# Fitting a minibinder to a DNA repair protein

The site considered here mixes long, positively charged side chains with small residues and patches of hydrophobic surface. A binder has to cover the nonpolar parts while offering partners to the polar groups it takes away from water. The target is a methylated-DNA-[protein]-cysteine S-methyltransferase DNA binding domain-containing protein from Chloroflexota, possibly just one domain of it. All the structures and binding effects below come from calculation, and none from experiment.

Target sequence: MAKSRSDEQLTYDVFDTDMGWVAIVGGDQGIVRASLPEATPETALDFVQPEVSMAIHSPDEYVDARMLIAAYCAGEAVDLTNIPIDTRDATPFTRNAWEACRSIPAGETRSYGWLAEQAGNVKAARGAGQAMARNKLALLVPCHRVVSSTGALHGFGGAGLPLKSRLLGMEANR

Starting binder: SSSSSSSLSSAEAALEARRRRRRRLALERARSYRDFFDRYGDDEGEGEGADDEDDELFWASLERIFDLKDRIFSLLANL

The two are predicted to dock like this:
Amino acid sequence: MAKSRSDEQLTYDVFDTDMGWVAIVGGDQGIVRASLPEATPETALDFVQPEVSMAIHSPDEYVDARMLIAAYCAGEAVDLTNIPIDTRDATPFTRNAWEACRSIPAGETRSYGWLAEQAGNVKAARGAGQAMARNKLALLVPCHRVVSSTGALHGFGGAGLPLKSRLLGMEANR
Amino acid sequence: SSSSSSSLSSAEAALEARRRRRRRLALERARSYRDFFDRYGDDEGEGEGADDEDDELFWASLERIFDLKDRIFSLLANL
């Protein structure tokens, strides 16, 4: 199993974006936890518990990540896969599922079955679903790009694009 | 509240309604998330469902979590 990072000092930042407040926590190898945008800094920090309780506030360590995340939240076409993440605390299956999820290009979707196959167990579609629900790295692991074929569309009837991609595209055309 | 609403424009009222909807959805998402992990835990992901009905419940519960997440995103962004 992957080794825990037991002796690393965690750091964090919390910052405002056009979509709300985002909190991130990281160590020597990258970000270990990231919140969705939230209404307040307090709720963003709650999302990154317990890691943030062991972390020192160190915004200067996160200038690049903060700029990329803020640009993404402002609707810019940025590549968040350049932000280092540290998934050593996840099981090998979950880590592989998160990495495969990161490989899905913006504007595309994949099934849970595809994700399970990429993660090394074609029979573990439910496990892939749990890996996405367990996602501790909001936005950085873009779980919204993984969909079921039956639940992907409401009112559109298209090629299985996630609702978020459609709404972002609609707002970008205004 | 009643008297403060008499001074709000249509745009301000719409923004306030979006904020209220977002808060409701966030709370519903938190409940759905808690219920999902209480039922399925970490170990169930590599196992099989108990039967077809349980498998349908699993996928519906998971889809609910992500549907609520996407709806919250839609209400947060200027996008």

The 79-residue binder meets the target with two helices and the acidic, glycine-rich loop between them. Each variant is made from the running best, initially the starting design, and compared with it.

## The binder's helices

L62K puts a lysine in the binder's second helix, where the leucine rests against target Y112 and G129. The variant is predicted to bind worse, and no reliable bound arrangement emerges. Glycine leaves room for a partner's side chain to come close, and a charged amine is probably costly to bury in a space that leucine fills with hydrocarbon.

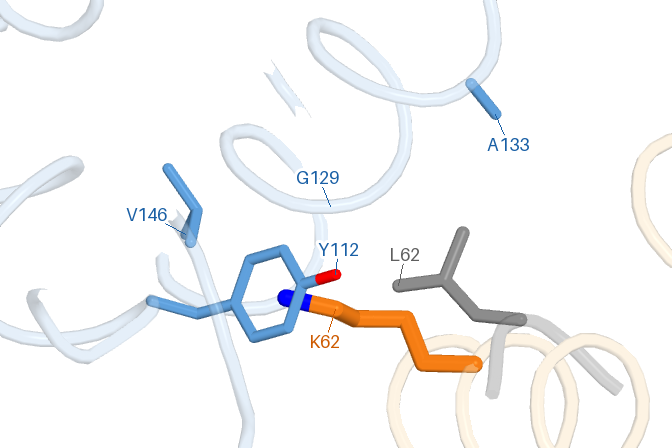
L62K overlaid on the earlier pose near target Y112, G129, A133 and V146, with the old side chain gray, the new one orange and target residues blue. Only one of the repeated predictions is pictured each time, with dashes for its possible hydrogen bonds; the text counts only contacts that most of the models share.

Y40K/E63T changes both helices. Binder Y40 takes part in a backbone hydrogen bond with target Q130, while binder E63 only grazes target S148. The calculation disfavors the pair and cannot place the binder with confidence. Both swaps make the binder less negative, which may suit an arginine-rich site poorly, but their effects cannot be separated.

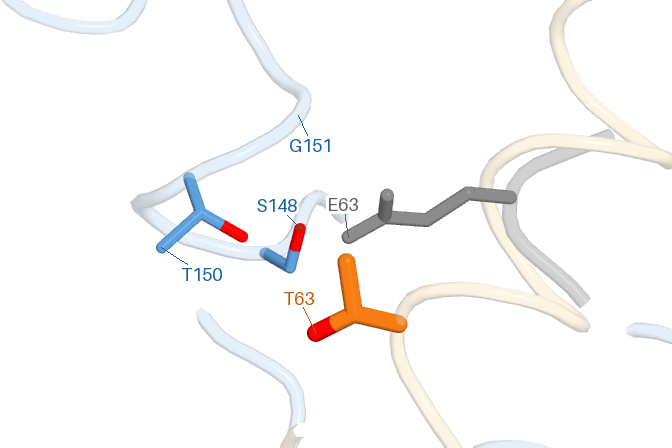
E63T overlaid on the earlier pose, with target S148, T150 and G151.

In R29P/F58R, the first swap replaces a binder arginine at the fringe of target L36 and F47. The second replaces a ring lying against target R126 and Q130. Predicted affinity is lower, and the docking is again uncertain. Either swap could be responsible: proline disrupts a helix's backbone hydrogen bonds, and the new arginine would bring positive charge up to target R126.

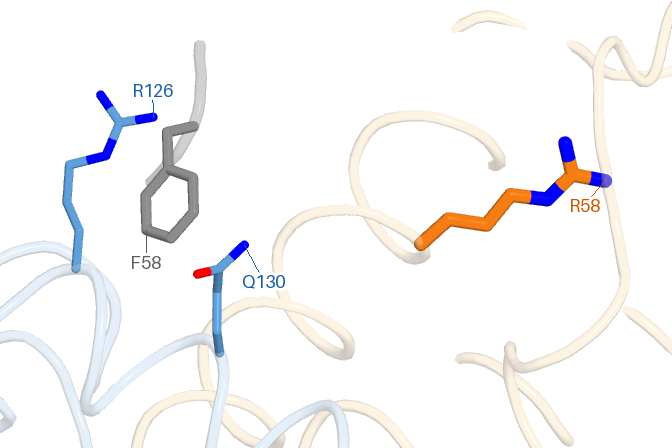
F58R overlaid on the earlier pose, beside target R126 and Q130.

Farther along the second helix, F73S replaces a binder ring that touches target M19, L36 and P37. The swap is predicted to be about neutral and is not kept. The binder shifts, letting the serine hydrogen-bond to target E38 and contact target F47, while binder F37 reaches target Q130. These new contacts may offset the lost hydrophobic ones.

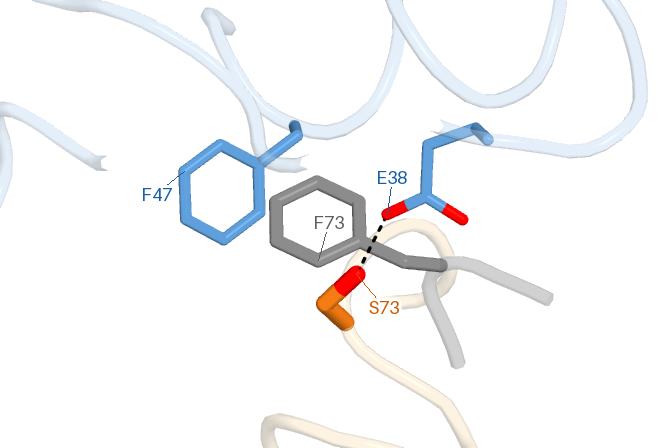
F73S near target E38 and F47, with the old binder overlaid on the new pose.

## The connecting loop and first helix

D43L/E48D alters two acidic residues in the binder's loop, neither of which has a steady target contact. The modelled interaction gets much stronger, and this variant becomes the running best.

In a shifted pose, L43 lies against target R126 and Q130 and makes a backbone hydrogen bond with Q130, while the bond from binder Y40 is lost. D48 forms a salt bridge with target R126 and a backbone-to-backbone hydrogen bond with target K123. Binder E44 also gains hydrogen bonds to target T91 and N121. Arginine has a hydrocarbon stem and a charged tip, so a leucine and an aspartate plausibly suit its two sides. This comparison alone cannot divide the credit.

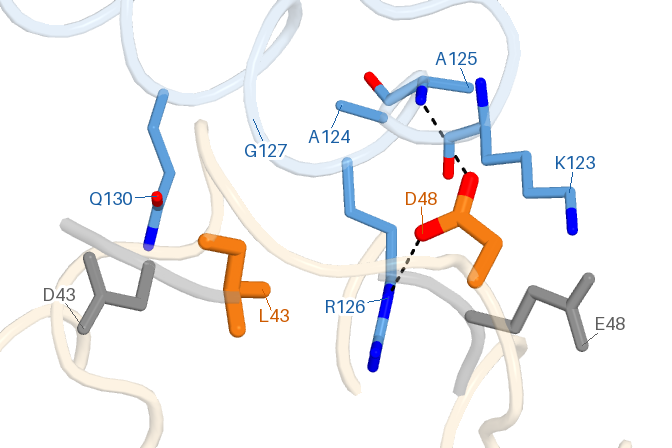
D43L/E48D beside target K123, A124, A125, R126, G127 and Q130, with the old binder overlaid on the new pose.

R29H changes a residue in the binder's first helix that now just brushes target A133. Predicted affinity is higher, so H29 joins L43 and D48 in the running best.

The histidine has no steady target contact. Elsewhere, binder R22 gains a salt bridge with target E38, and the backbone hydrogen bond to target N121 passes from binder E44 to G45. Binder K69 and F73 lose contact with target L36 and P37, respectively. Less positive charge may help, but the contacts do not clearly explain the gain.

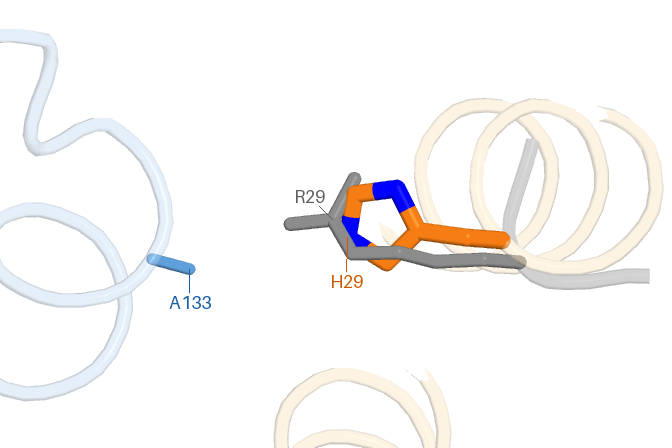
R29H with target A133.

## Around target R126, Q130 and M132

F66V shortens a side chain in the binder's second helix that spans target M132, A133, G155 and F156. The swap is predicted to be deleterious. Of these partners valine keeps only F156, and binder W59, E63 and D70 lose contacts too. It probably lacks the reach to cover this patch, and its branching next to the backbone is less suited to a helix.

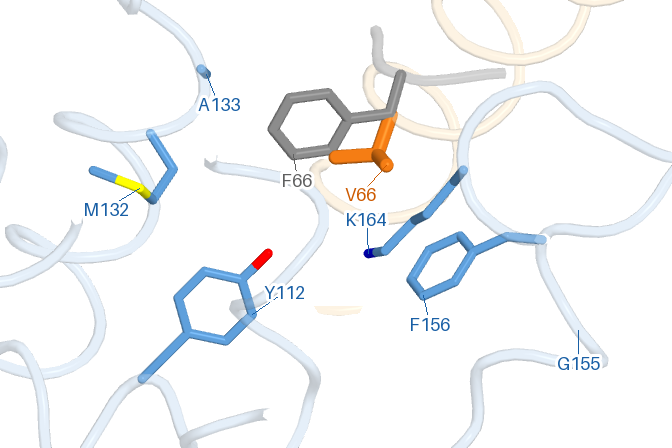
F66V among target Y112, M132, A133, G155, F156 and K164.

F58S exchanges the binder ring beside target R126 and Q130 for a small polar group. This variant is predicted to bind much worse, with no dependable pose. A phenyl ring offers a broad face to the flat ends of arginine and glutamine, and losing that face is a likely cause.

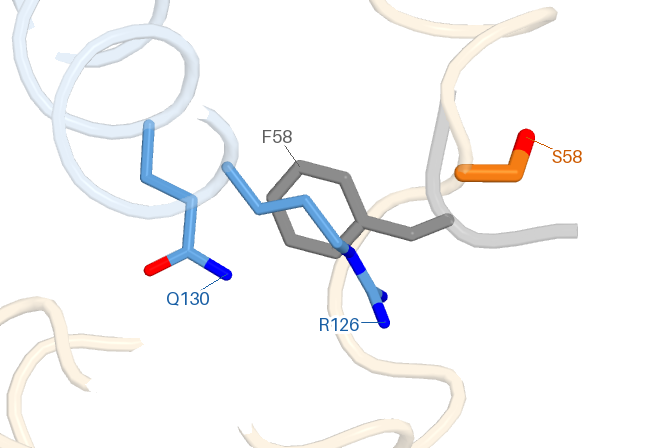
F58S beside target R126 and Q130.

L43D restores the binder's original aspartate where leucine contacts target R126 and Q130. The calculation strongly disfavors it. The backbone hydrogen bond to Q130 survives, but the packing against both residues disappears. This single swap shows that L43 matters in its own right, probably through its nonpolar surface. A nearby arginine is not enough to make an acid useful.

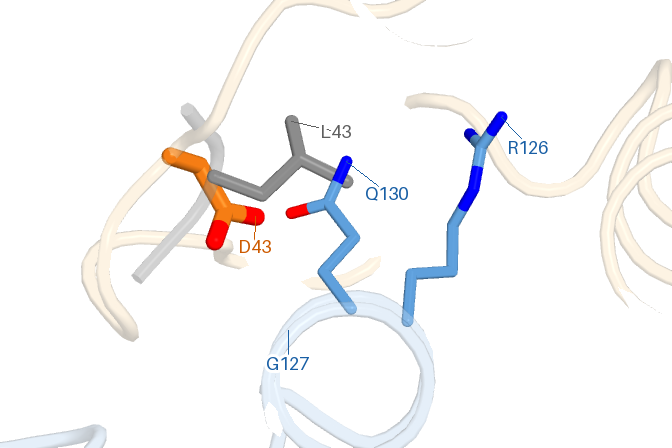
L43D with target R126, G127 and Q130.

A60S/F66L combines two swaps in the binder's second helix. A60 has no lasting target contact, whereas F66 covers target M132, A133, G155 and F156. The modelled interaction gets weaker. S60 only skims target H154, and L66 makes glancing contact with target Y112, M132 and A133. The serine may contribute, but the result agrees with F66V in suggesting that smaller aliphatic groups fill this space less well than a ring.

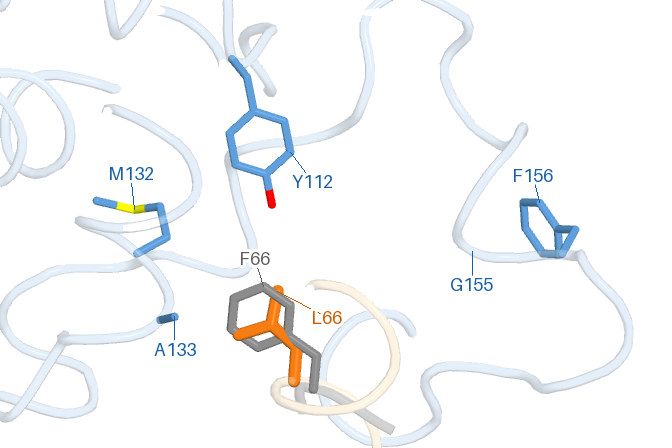
F66L among target Y112, M132, A133, G155 and F156.

## Edge and center of the second helix

D52E/L76A lengthens a binder acid with no steady target partner and trims a binder leucine resting on target E38 and A39. Predicted affinity is essentially unchanged, and the running best stays. E52 still has no partner, and A76 keeps both of the leucine's neighbors, suggesting that this edge needs little bulk. Binder E44 rearranges its contacts, gaining a salt bridge with target R134 without any evident net benefit.

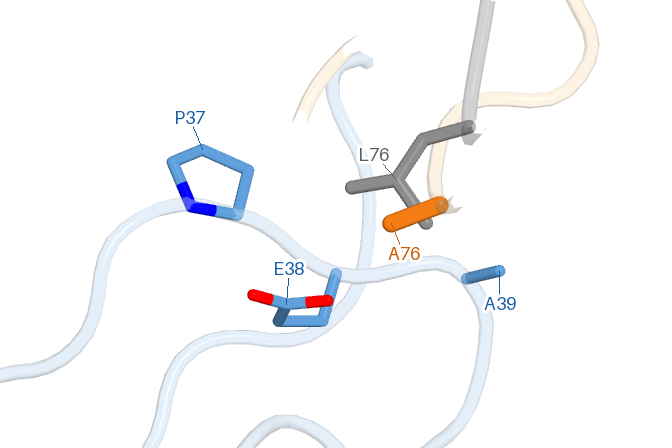
L76A near target P37, E38 and A39.

F58V/E63Y removes the binder ring at target R126 and Q130 and introduces another at binder E63, which touches target G155. The pair is predicted to be highly deleterious, and the binder's placement becomes uncertain. Losing F58 could be enough to explain this, given the serine result, although the tyrosine may carry its own cost.

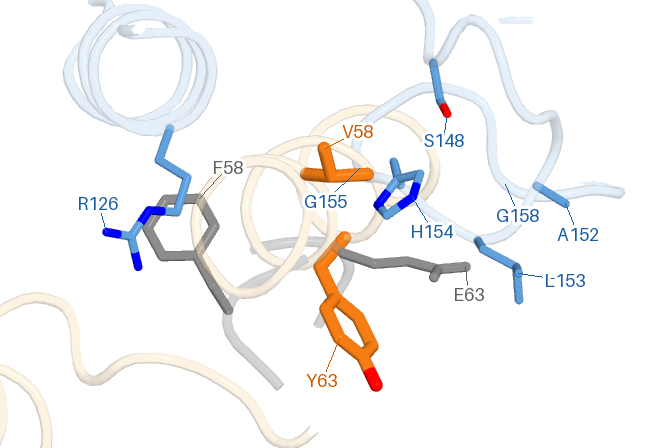
F58V/E63Y overlaid on the earlier pose, with target R126, S148, H154 and G155 among the residues drawn.

F58M places a flexible hydrophobic chain at the same binder position, in place of the ring against target R126 and Q130. Predicted affinity is far lower, and no trustworthy pose is found. Hydrophobicity alone therefore seems insufficient. Methionine, serine, valine and arginine all lack a rigid aromatic ring, which could favor stacking with R126 through a cation–π interaction.

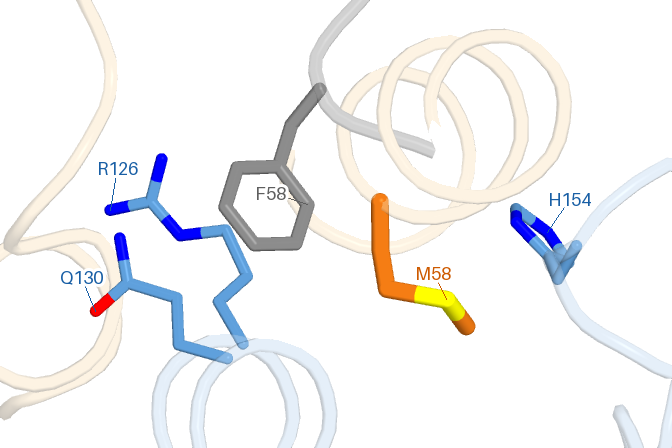
F58M overlaid on the earlier pose, with target R126, Q130 and H154.

## The loop's polar contacts and the binder's C-terminal end

D42T replaces a binder loop aspartate that forms a salt bridge with target R134. The modelled interaction gets much weaker. Threonine still hydrogen-bonds to R134, but it is uncharged, and some contacts of binder E44, E63 and L79 are lost as well. The charge pairing probably matters here, in contrast to neighboring position 43, where the calculation prefers leucine to aspartate.

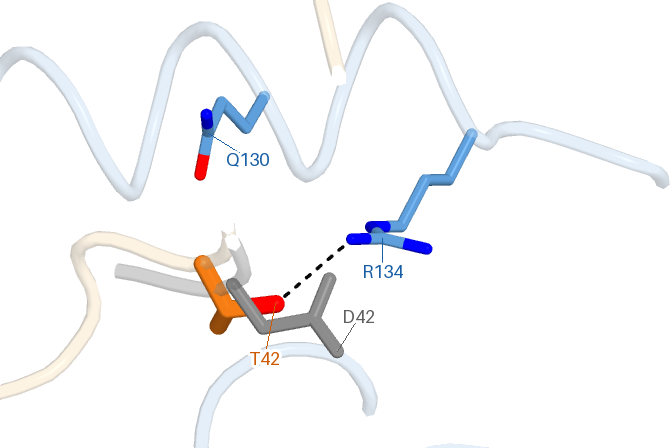
D42T beside target Q130 and R134.

G47D/L76A adds a side chain to a binder loop glycine that lightly touches target N121, K123 and A124, and again trims the binder leucine at target E38 and A39. The variant is favored by the calculation, and both swaps enter the running best.

D47 hydrogen-bonds to target N121 and lies against target K123, while A76 keeps contact with E38. Binder D48 gains contact with target A124 and hydrogen bonds to the backbone of target A125 and R126, although binder D55 loses its salt bridge with R126. Since L76A was part of a neutral pair earlier, G47D is the likelier source of the gain, perhaps by settling the loop. Neither swap is tested alone.

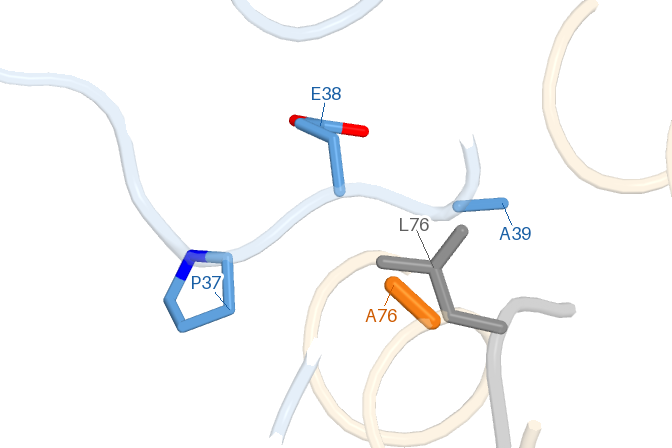
L76A with target P37, E38 and A39.

E46D/D70S shortens a binder loop acid at the margin of target N121, K123 and A124, and replaces a binder helix aspartate that touches target L163. This variant is predicted to bind worse. S70 keeps that contact and adds a hydrogen bond to the L163 backbone. However, D46 has no steady partner, binder D47 loses its hold on target N121 and K123, and binder D48 loses its backbone bond to K123. The disturbed loop may outweigh the new bond, though either swap could be the cause.

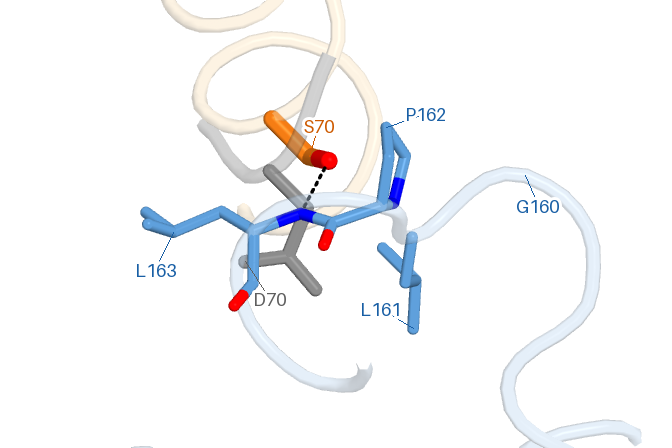
D70S beside target G160, L161, P162 and L163.

D48V/G49W puts two hydrophobic residues into the binder's loop. D48 engages the target from K123 through R126 with hydrogen bonds and a salt bridge, whereas G49 only brushes R126. Predicted affinity is lower. V48 makes no steady contact, W49 merely grazes R126, and binder D47 comes away from target K123. Valine cannot replace the carboxylate's bonds, which is a likely reason, but losing glycine's flexibility could also matter.

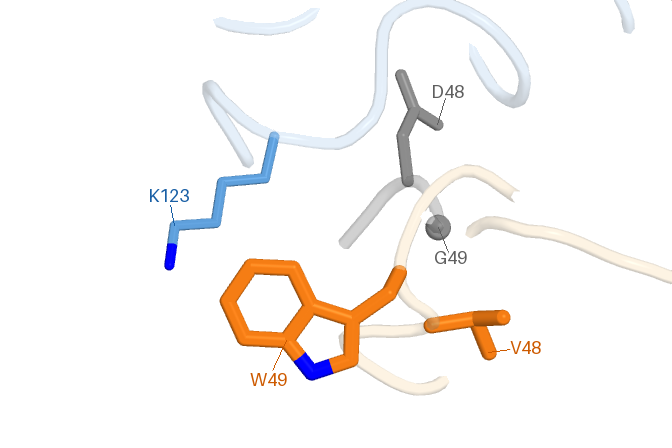
D48V/G49W near target K123, with the old binder overlaid on the new pose.

## What the target asks of a binder

The best design overall carries R29H/D43L/G47D/E48D/L76A. It is predicted to bind far better than the starting design, and its interface is modelled with confidence.

Final binder: SSSSSSSLSSAEAALEARRRRRRRLALEHARSYRDFFDRYGDLEGEDDGADDEDDELFWASLERIFDLKDRIFSLAANL

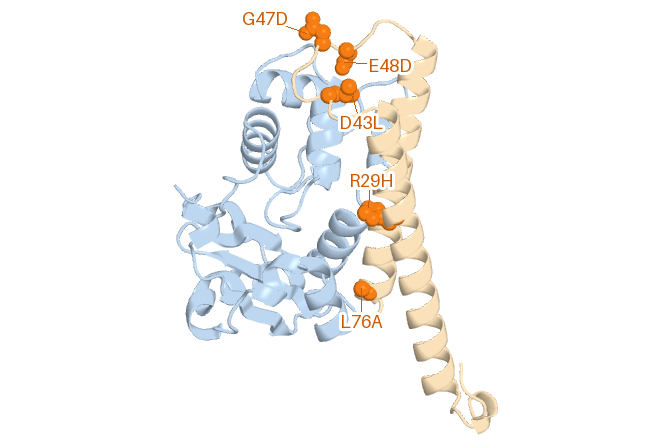
The whole final complex, with the target pale blue, the binder pale orange and side chains that differ from the start as orange spheres.

The predictions favor nonpolar cover around target R126 and Q130, supplied by an aromatic ring at binder position 58 and leucine at 43. Beside them, they favor leucine at binder position 62 against target Y112 and G129, and phenylalanine at 66 against target M132 and A133. Binder F36, F37 and W59 also line the interface, but are never varied.

They also favor precisely placed acids. The evidence is clearest for binder D42 with target R134. Binder D48 at target R126 and its neighboring backbone, and binder D47 at target N121 and K123, are supported only by paired swaps. Histidine is preferred to arginine at binder position 29 for unclear reasons, while positions 73 and 76 appear to tolerate smaller side chains.

The calculation argues against losing the ring at binder position 58, shrinking 66, putting an acid at 43 or a lysine at 62, and removing the charge at 42. It also disfavors the paired swaps that loosen the loop's hold on target N121 to R126.